The target is a DUF306 domain-containing protein from Sphingomonadales.

Target sequence: MRNALAMIVVSATLLGSCATAPSATSALSDTRWKIMRIDGAAPVMPDKASMRFDQNRLGANVGCNGIGGEYRIEGNRLIAGPLMATRMFCEGPVWQQEEAVNALLSAAPELLRSGKTLRLTSGGHTVEMELSES

Starting minibinder sequence: QIIIFDDEFSKKFKKYKKIYEKEGGKFSDKEFDDLFKRFMDEYGDDMEEEFGKLTESDKKEIKLFFKDFLLDPADNQ

In silico complex, binder last:
Amino acid sequence: MRNALAMIVVSATLLGSCATAPSATSALSDTRWKIMRIDGAAPVMPDKASMRFDQNRLGANVGCNGIGGEYRIEGNRLIAGPLMATRMFCEGPVWQQEEAVNALLSAAPELLRSGKTLRLTSGGHTVEMELSES
Amino acid sequence: QIIIFDDEFSKKFKKYKKIYEKEGGKFSDKEFDDLFKRFMDEYGDDMEEEFGKLTESDKKEIKLFFKDFLLDPADNQ
Repeated sequence: MRNALAMIVVSATLLGSCATAPSATSALSDTRWKIMRIDGAAPVMPDKASMRFDQNRLGANVGCNGIGGEYRIEGNRLIAGPLMATRMFCEGPVWQQEEAVNALLSAAPELLRSGKTLRLTSGGHTVEMELSES
Repeated sequence: QIIIFDDEFSKKFKKYKKIYEKEGGKFSDKEFDDLFKRFMDEYGDDMEEEFGKLTESDKKEIKLFFKDFLLDPADNQ
């Protein structure tokens, strides 16, 4: 067994990890994310705005209604569908943010993960979120 | 494609969530399947009237969404 030079090389690759985009992998399984911005604005209901990923399903809620469905990752794209959502009566501007998230997820958004942050972009919409520690 | 359940239809999901919670919120897979079958027997035709013919893939996704809705501990749906 050589000195595990791979271990030293792995350490060097960790030091240079900023040059690699590891978020394109299937690292989303069993994660929960707090939504921080929707199209540049803070969520109307920040305490309820979240997205979760299980092994092959995702779910999101930004205040009142949920959306969910199967997902897979192809390259740097999140392919979600078929999608289902509720549209119960909600007061105020939260419904526009729900529409934005629904449209984003329906349009195979581009994933960009940087450490504990994840950005989804598609169809004129952007959602930025942070990994939840629970 | 996205299926959107309007407010009236979302109340049907809430009805079944209340049944699930009243039974202690601990169903076996068989009990979930039976509850979903009852839901579809009661409302499946209404879904097809609103959304068109449901494929078997659609029904599978509705079942998964139904389960997610019932199991969601937050009352934000």

All structures and effects on binding described here are computed, and none has been tested by experiment.

## Trial 1: D68Y, N76D, Q77R

Binder Asp68, in helix 3, forms salt bridges with target Arg52 and Arg57, while Asn76 and Gln77 lie in the tail without lasting contacts. The triple mutant ranks worse and is set aside. It cannot be placed reliably on the target. Tyrosine lacks the charge that pairs with the arginines, a plausible cause, although the tail mutations may contribute.

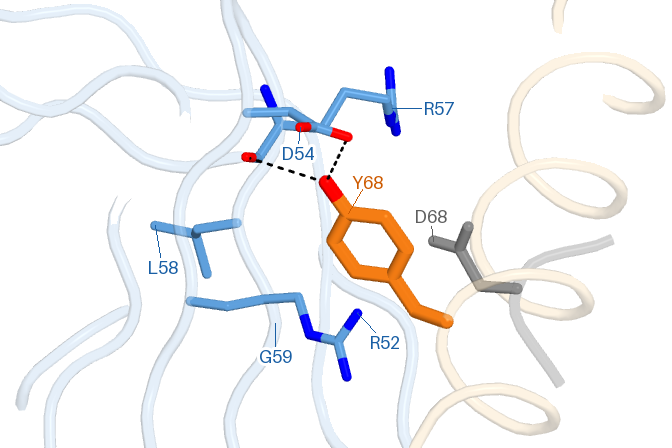
D68Y near target Arg52, Asp54 and Arg57, with the old side chain gray, the new one orange and target residues blue. Throughout, dashed lines are the polar contacts of just the one model drawn; only those that persist from model to model count as bonds in the text.

## Trial 2: L64I

Leu64, in the binder's helix 3, rests against target Arg57. With isoleucine, computed binding is essentially unchanged, so the starting design stays. Ile64 makes the same contact, suggesting that either isomer can lie against the arginine.

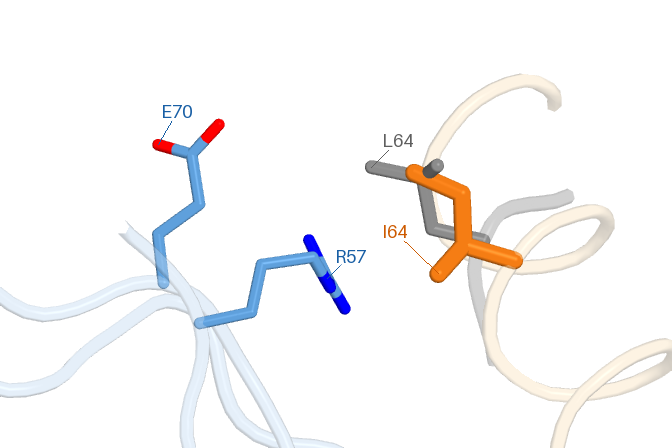
L64I beside target Arg57 and Glu70.

## Trial 3: F5L, S10D, E61D

Phe5, in the binder's strand, touches target Met84 and makes backbone hydrogen bonds with Ala85 and Arg87. Binder Ser10, in helix 1, meets target Thr86 and Met88, and binder Glu61, in helix 3, forms a salt bridge with target Arg57.

The result is a large predicted loss, and the variant is dropped. No dependable bound structure emerges. A lost aromatic ring, a charge beside methionine and a shorter reach toward arginine could each be responsible.

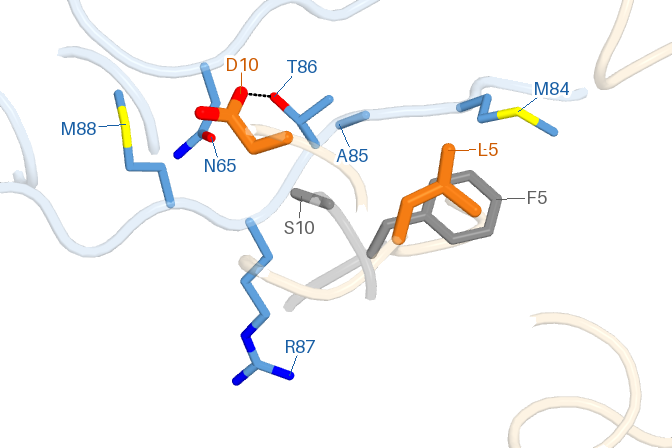
F5L and S10D with target Asn65 and the stretch from Met84 to Met88.

## Trial 4: D7P, E61I, I62V

Binder Asp7, in helix 1, hydrogen-bonds to the backbone of target Arg87 and Phe89 and touches Met88. Binder Glu61 pairs with target Arg57, and binder Ile62 lies against target Met84.

This combination ranks far lower and is not kept. Its position on the target is uncertain. Proline has neither a backbone NH nor a polar side chain, so it may disrupt the bonds at position 7, but the other mutations also remove a charge and some bulk.

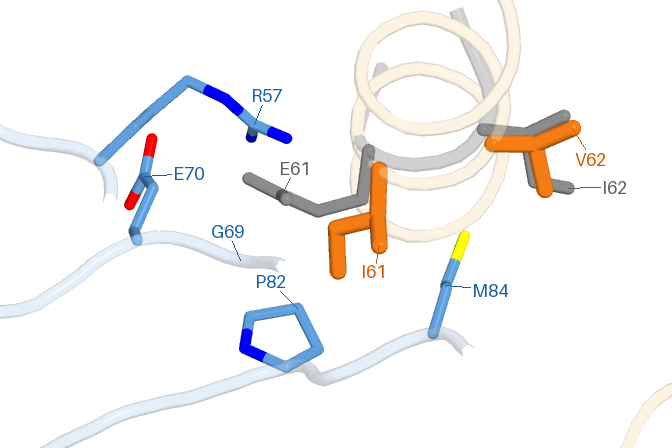
E61I and I62V, overlaid on the earlier complex, near target Arg57, Glu70, Pro82 and Met84.

## Trial 5: P73N

Pro73 sits in the loop after the binder's helix 3 and has no persistent contact with the target. Computed binding goes up sharply with asparagine, and this variant becomes the best design so far.

Asn73 only grazes target Lys48 and Ser50, too little to explain the gain. Elsewhere, binder Phe65 now reaches target Ile67 and Gly68, and binder Phe13 reaches target Thr86. Binder Asp7 loses its backbone bond to target Arg87, and binder Glu61 leaves target Pro82. Removing the rigid proline may let the binder settle more favorably against the target's strands.

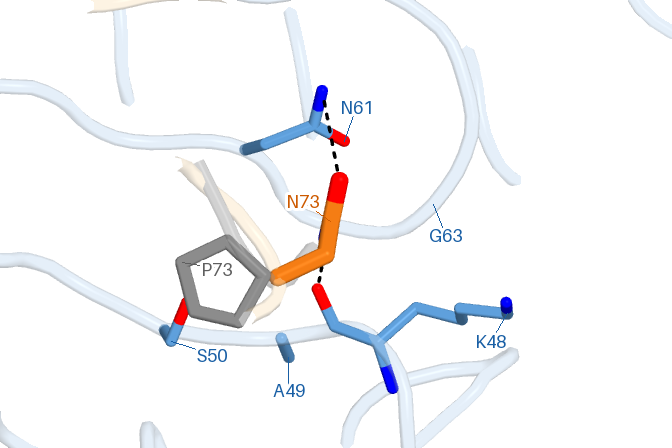
P73N near target Lys48, Ser50 and Asn61, with the old binder overlaid on the new complex.

## Trial 6: Q1P, F65W, N73R

Binder Gln1 makes a backbone hydrogen bond with target Leu83. Phe65, in the binder's helix 3, covers target Ile67, Gly68 and Met84 through Thr86, while binder Asn73 skims target Lys48 and Ser50.

Predicted affinity is much lower, and the mutations are discarded. The modeling yields no trustworthy complex. Tryptophan may be too large for the phenylalanine site, and arginine could be repelled by target Lys48, but neither effect is isolated.

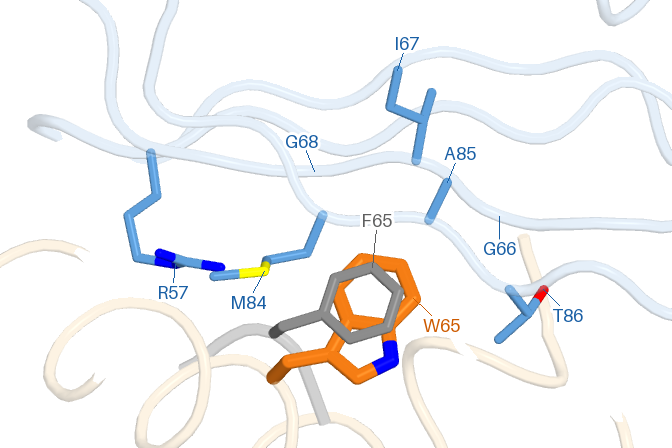
F65W with target Ile67, Gly68, Met84, Ala85 and Thr86.

## Trial 7: I2A, D7S, L64V

Ile2, in the binder's strand, leans on target Leu83. Binder Asp7 touches target Met88 and bonds to the backbone of Phe89, and binder Leu64 contacts target Arg57.

The variant ranks far worse and is not retained. Ala2 and Ser7 hardly reach the target, although Val64 keeps its contact. Binder Gln1 also loses its backbone bond, and binder Asp68 its salt bridge to target Arg57. Shortening side chains at both ends of the binder's strand probably loosens its hold.

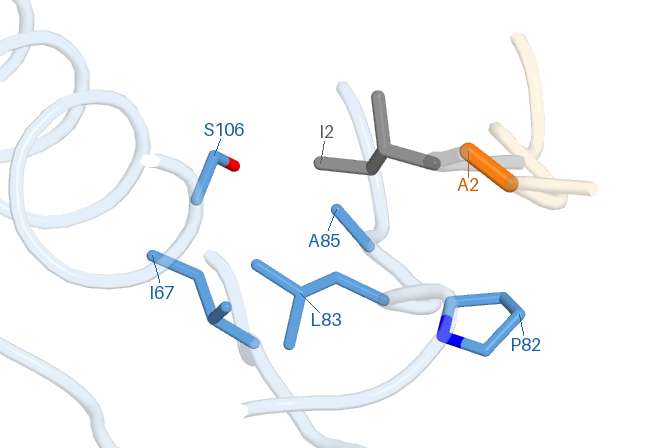
I2A near target Ile67, Pro82, Leu83 and Ala85.

## Trial 8: D6E

Binder Asp6, between the strand and helix 1, makes only glancing contact with target Arg87. Computed binding goes down with glutamate, so aspartate stays. Glu6 touches the arginine just as lightly, and the contacts do not explain the loss. Aspartate often stabilizes the start of a helix, which may be its role here.

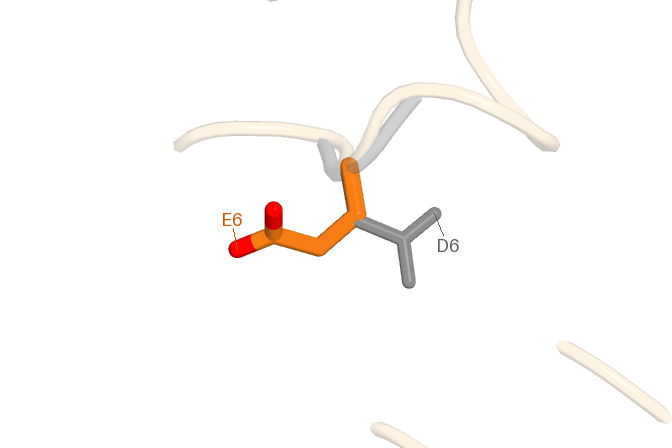
D6E on the binder, with no target residue close enough to be drawn.

## Trial 9: F9V, L64N, L71R

Phe9, in the binder's helix 1, has no regular target contact. In helix 3, Leu64 and Leu71 lie against target Arg57 and Arg52, respectively. The variant ranks higher and replaces the best design so far.

Val9 remains off the interface, and Asn64 keeps the contact with Arg57. Binder Arg71 still lies along target Arg52, despite their like charges, and adds a salt bridge with target Asp54. That charge pair is an attractive explanation, though the three mutations are only seen together.

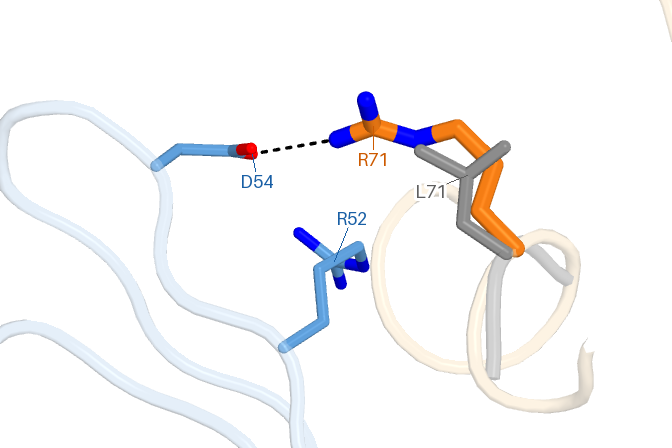
L71R beside target Arg52 and Asp54.

## Trial 10: I4V, K14Q, D72V

Ile4, in the binder's strand, touches target Arg87, and Lys14, in helix 1, touches target Met88. Asp72, at the end of the binder's helix 3, sits against target Gly59 and Asn61. The outcome is a predicted gain, and all three mutations are carried forward.

Val4 and Gln14 preserve the old contacts. Val72 nestles against target Met51, Gly59 and Ala60, and its backbone hydrogen-bonds to target Arg32 and Ser50. Binder Asp68 gains a bond to the backbone of target Gly69, while binder Gln1 loses its bond to target Leu83. A small hydrophobic side chain likely suits the largely nonpolar patch under position 72 better than a charge, although valine's share of the gain is not isolated.

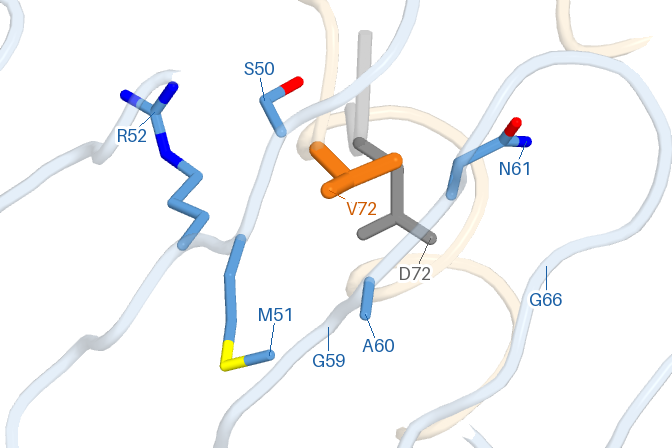
D72V among target Ser50, Met51, Gly59, Ala60 and Asn61.

## Trial 11: D41K

Asp41, in the binder's helix 2, does not engage the target. Reversing its charge leaves predicted affinity about level, and the mutation is not adopted. Lys41 makes no lasting contact either, as expected for a position away from the interface.

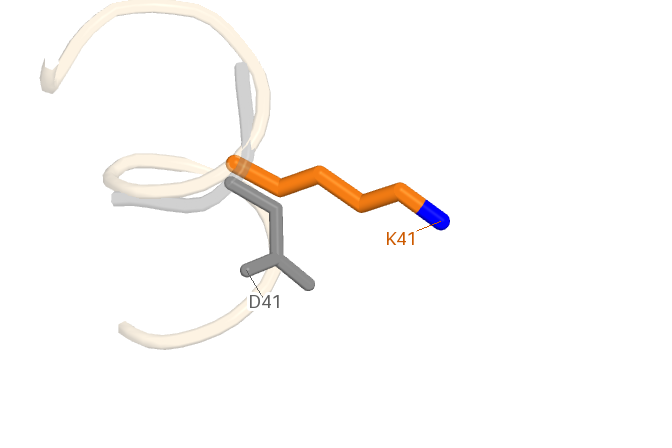
D41K on the binder, with no target residue near enough to show.

## Trial 12: F13I, F65M, A74P

Phe13, in the binder's helix 1, touches target Thr86. Binder Phe65 spans target Gly66 through Gly68 and Met84 through Thr86, and the backbone of binder Ala74, in the tail, hydrogen-bonds to target Arg52.

The variant ranks much lower and is rejected. Ile13 keeps its contact, but Met65 reaches only target Gly68 and Met84, with binder Phe69 taking over some of the vacated surface. Pro74 rests on target Arg32 and lacks the bond to Arg52. Poorer coverage at position 65 and the altered tail could both matter.

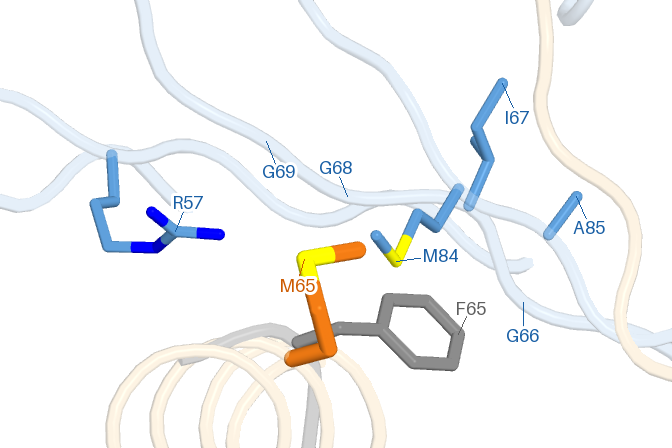
F65M near target Gly66, Ile67, Gly68, Met84 and Ala85.

## Trial 13: E61L, N64T, V72P

All three positions lie in the binder's helix 3. Glu61 now just brushes target Met84, Asn64 contacts target Arg57, and Val72 occupies the patch at target Met51, Gly59 and Ala60.

Computed binding goes down steeply, leaving the best design so far in place. Leu61 gains contact with target Pro82 and Met84, and Thr64 stays on Arg57, but Pro72 has no stable contact at all. Proline may distort the end of the helix, forfeiting both the packing and the backbone bonds of valine.

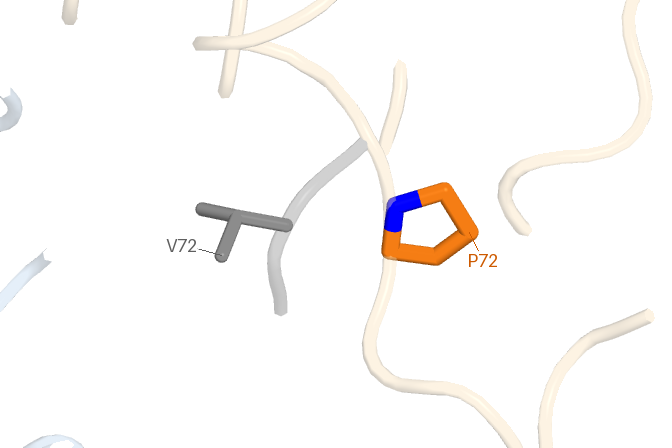
V72P, with the old binder overlaid on the new complex and no target residue close enough to be drawn.

## Trial 14: F65M

This trial changes only binder Phe65, whose ring lies across the target segments Gly66 to Gly68 and Met84 to Thr86. The predicted loss is large, and phenylalanine is retained.

The variant has no well-defined placement on the target. This mutation alone is therefore enough to cause a loss like that in trial 12. Glycines leave the target's backbone exposed, and a flat, rigid ring probably covers that surface better than a flexible methionine.

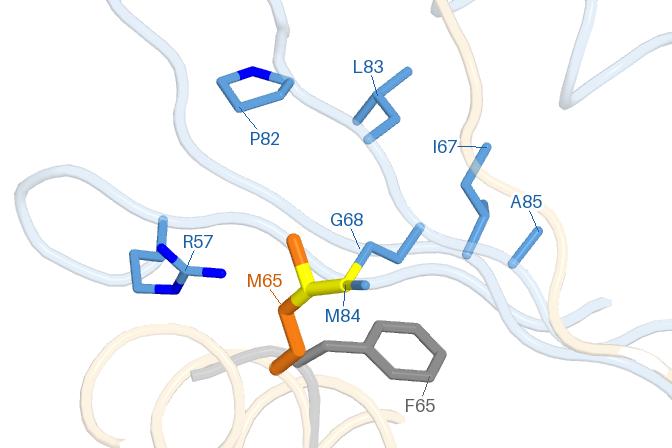
F65M with target Ile67, Gly68, Leu83, Met84 and Ala85.

## Trial 15: I3P, D7K, V72E

Ile3, in the binder's strand, makes backbone hydrogen bonds with target Leu83 and Ala85 and touches Met84. Binder Asp7 bonds to the backbone of target Phe89, and binder Val72 sits on target Met51, Gly59 and Ala60.

The triple mutant ranks far worse and goes no further. Pro3, lacking a backbone NH, keeps only the bond to Ala85, and Lys7 merely grazes target Arg87. Glu72 hydrogen-bonds to target Asn61 and the backbone of Ala60 and Ile67, but the binder's tail loses bonds to target Arg52. The new bonds apparently cannot offset the combined damage.

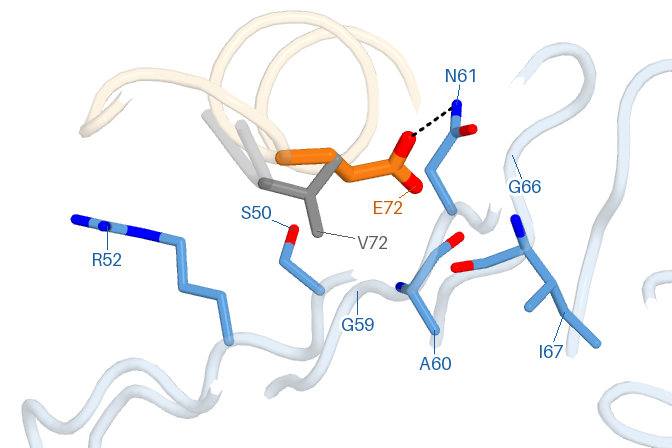
V72E among target Gly59, Ala60, Asn61 and Ile67.

## Trial 16: E61F, F65I, A74W

Binder Glu61 lightly touches target Met84, binder Phe65 covers the surface between target Gly68 and Thr86, and binder Ala74 bonds through its backbone to target Arg52.

Predicted affinity is far lower, so none of the mutations is kept. No reliable binding arrangement is found. Given trial 14, losing the ring at position 65 is the leading suspect, although the two added aromatic groups could also interfere.

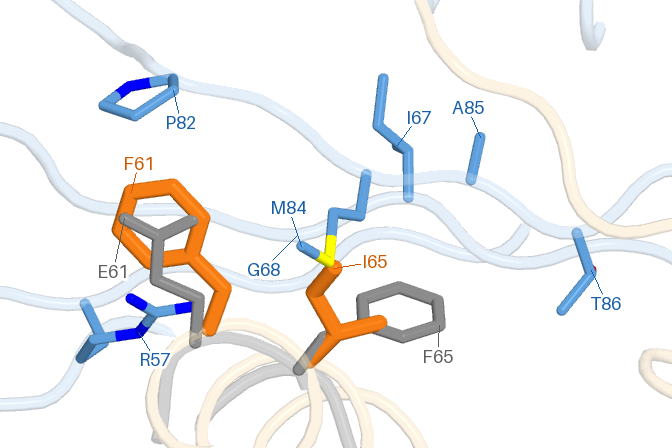
F65I and E61F, overlaid on the earlier complex, near target Arg57, Gly68, Pro82 and Met84.

## Trial 17: E61Q

Binder Glu61, whose only contact is a slight one with target Met84, becomes its neutral counterpart. The variant ranks about the same, and glutamate stays. Gln61 makes the same marginal contact, while binder Asn76 loses a hydrogen bond to target Arg52. The charge at position 61 seems dispensable now that its original salt bridge is gone.

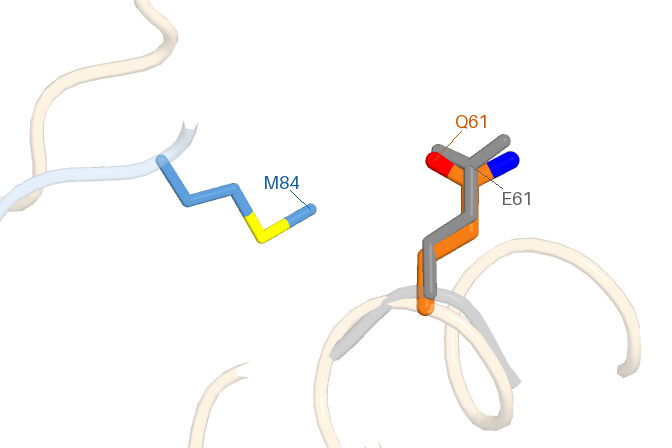
E61Q beside target Met84.

## Trial 18: N64D, V72E, N73P

Binder Asn64 lies on target Arg57, and binder Val72 on target Met51, Gly59 and Ala60. Binder Asn73 now hydrogen-bonds to target Ser50 and the backbone of Lys48.

Computed binding goes down markedly, and the variant is set aside. Asp64 gains a salt bridge with Arg57 but also approaches the like charge of target Glu70. Glu72 trades valine's contacts for a hydrogen bond to target Asn61, and Pro73 touches target Arg32 without asparagine's bonds. Restoring proline is probably costly, given trial 5, and a charge at position 72 may add to the loss.

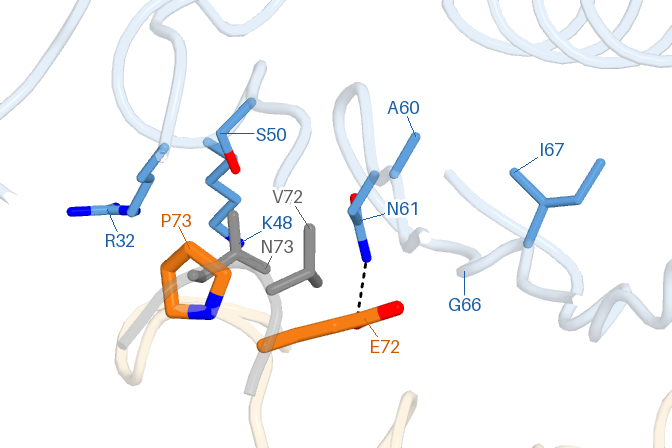
V72E and N73P near target Arg32, Lys48, Ser50 and Asn61.

## The resulting design

The best design overall comes from trial 10 and carries I4V, F9V, K14Q, L64N, L71R, D72V and P73N. It ranks far better than the starting design, and its interface is predicted with confidence.

Final sequence: QIIVFDDEVSKKFQKYKKIYEKEGGKFSDKEFDDLFKRFMDEYGDDMEEEFGKLTESDKKEIKNFFKDFLRVNADNQ

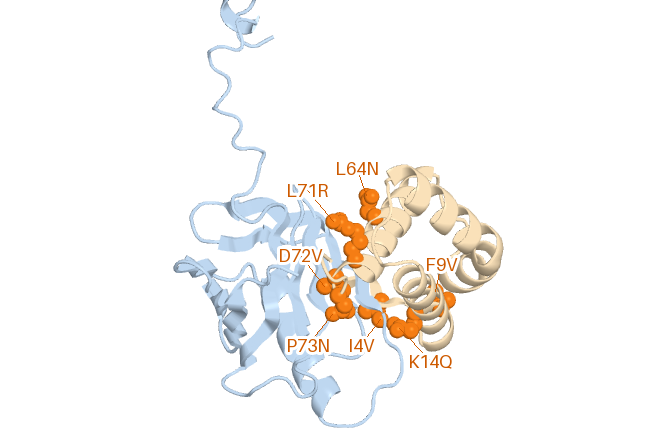
The final complex, with the target pale blue, the binder pale orange and side chains that differ from the start as orange spheres.

## What this target wants from a binder

The predictions favor a binder strand that pairs with the target's backbone from Leu83 to Arg87, using binder Ile3 and Phe5, with hydrophobic support from Ile2. Just beyond it, binder Asp7 bonds to the backbone of target Phe89, and helix 1 rests on target Thr86 and Met88. Variants that shorten these side chains or insert proline here rank far lower, though always alongside other mutations.

In the binder's helix 3, the clearest preference is for phenylalanine at position 65, lying over the target's glycine-rich strand and Met84 to Thr86. Methionine alone causes a large predicted loss, and variants containing tryptophan or isoleucine also fare poorly. The favored design places binder Asp68 against target Arg57, binder Arg71 against target Asp54, and a small hydrophobic valine at binder position 72 against target Met51, Gly59 and Ala60. Asparagine at position 73 is strongly favored over proline.

The predictions argue against proline at binder positions 72 through 74 and an acidic residue at 72, although only position 73 is tested alone. They also prefer aspartate to glutamate at position 6. Positions 41, 61 and 64 each tolerate at least one substitution with little predicted effect.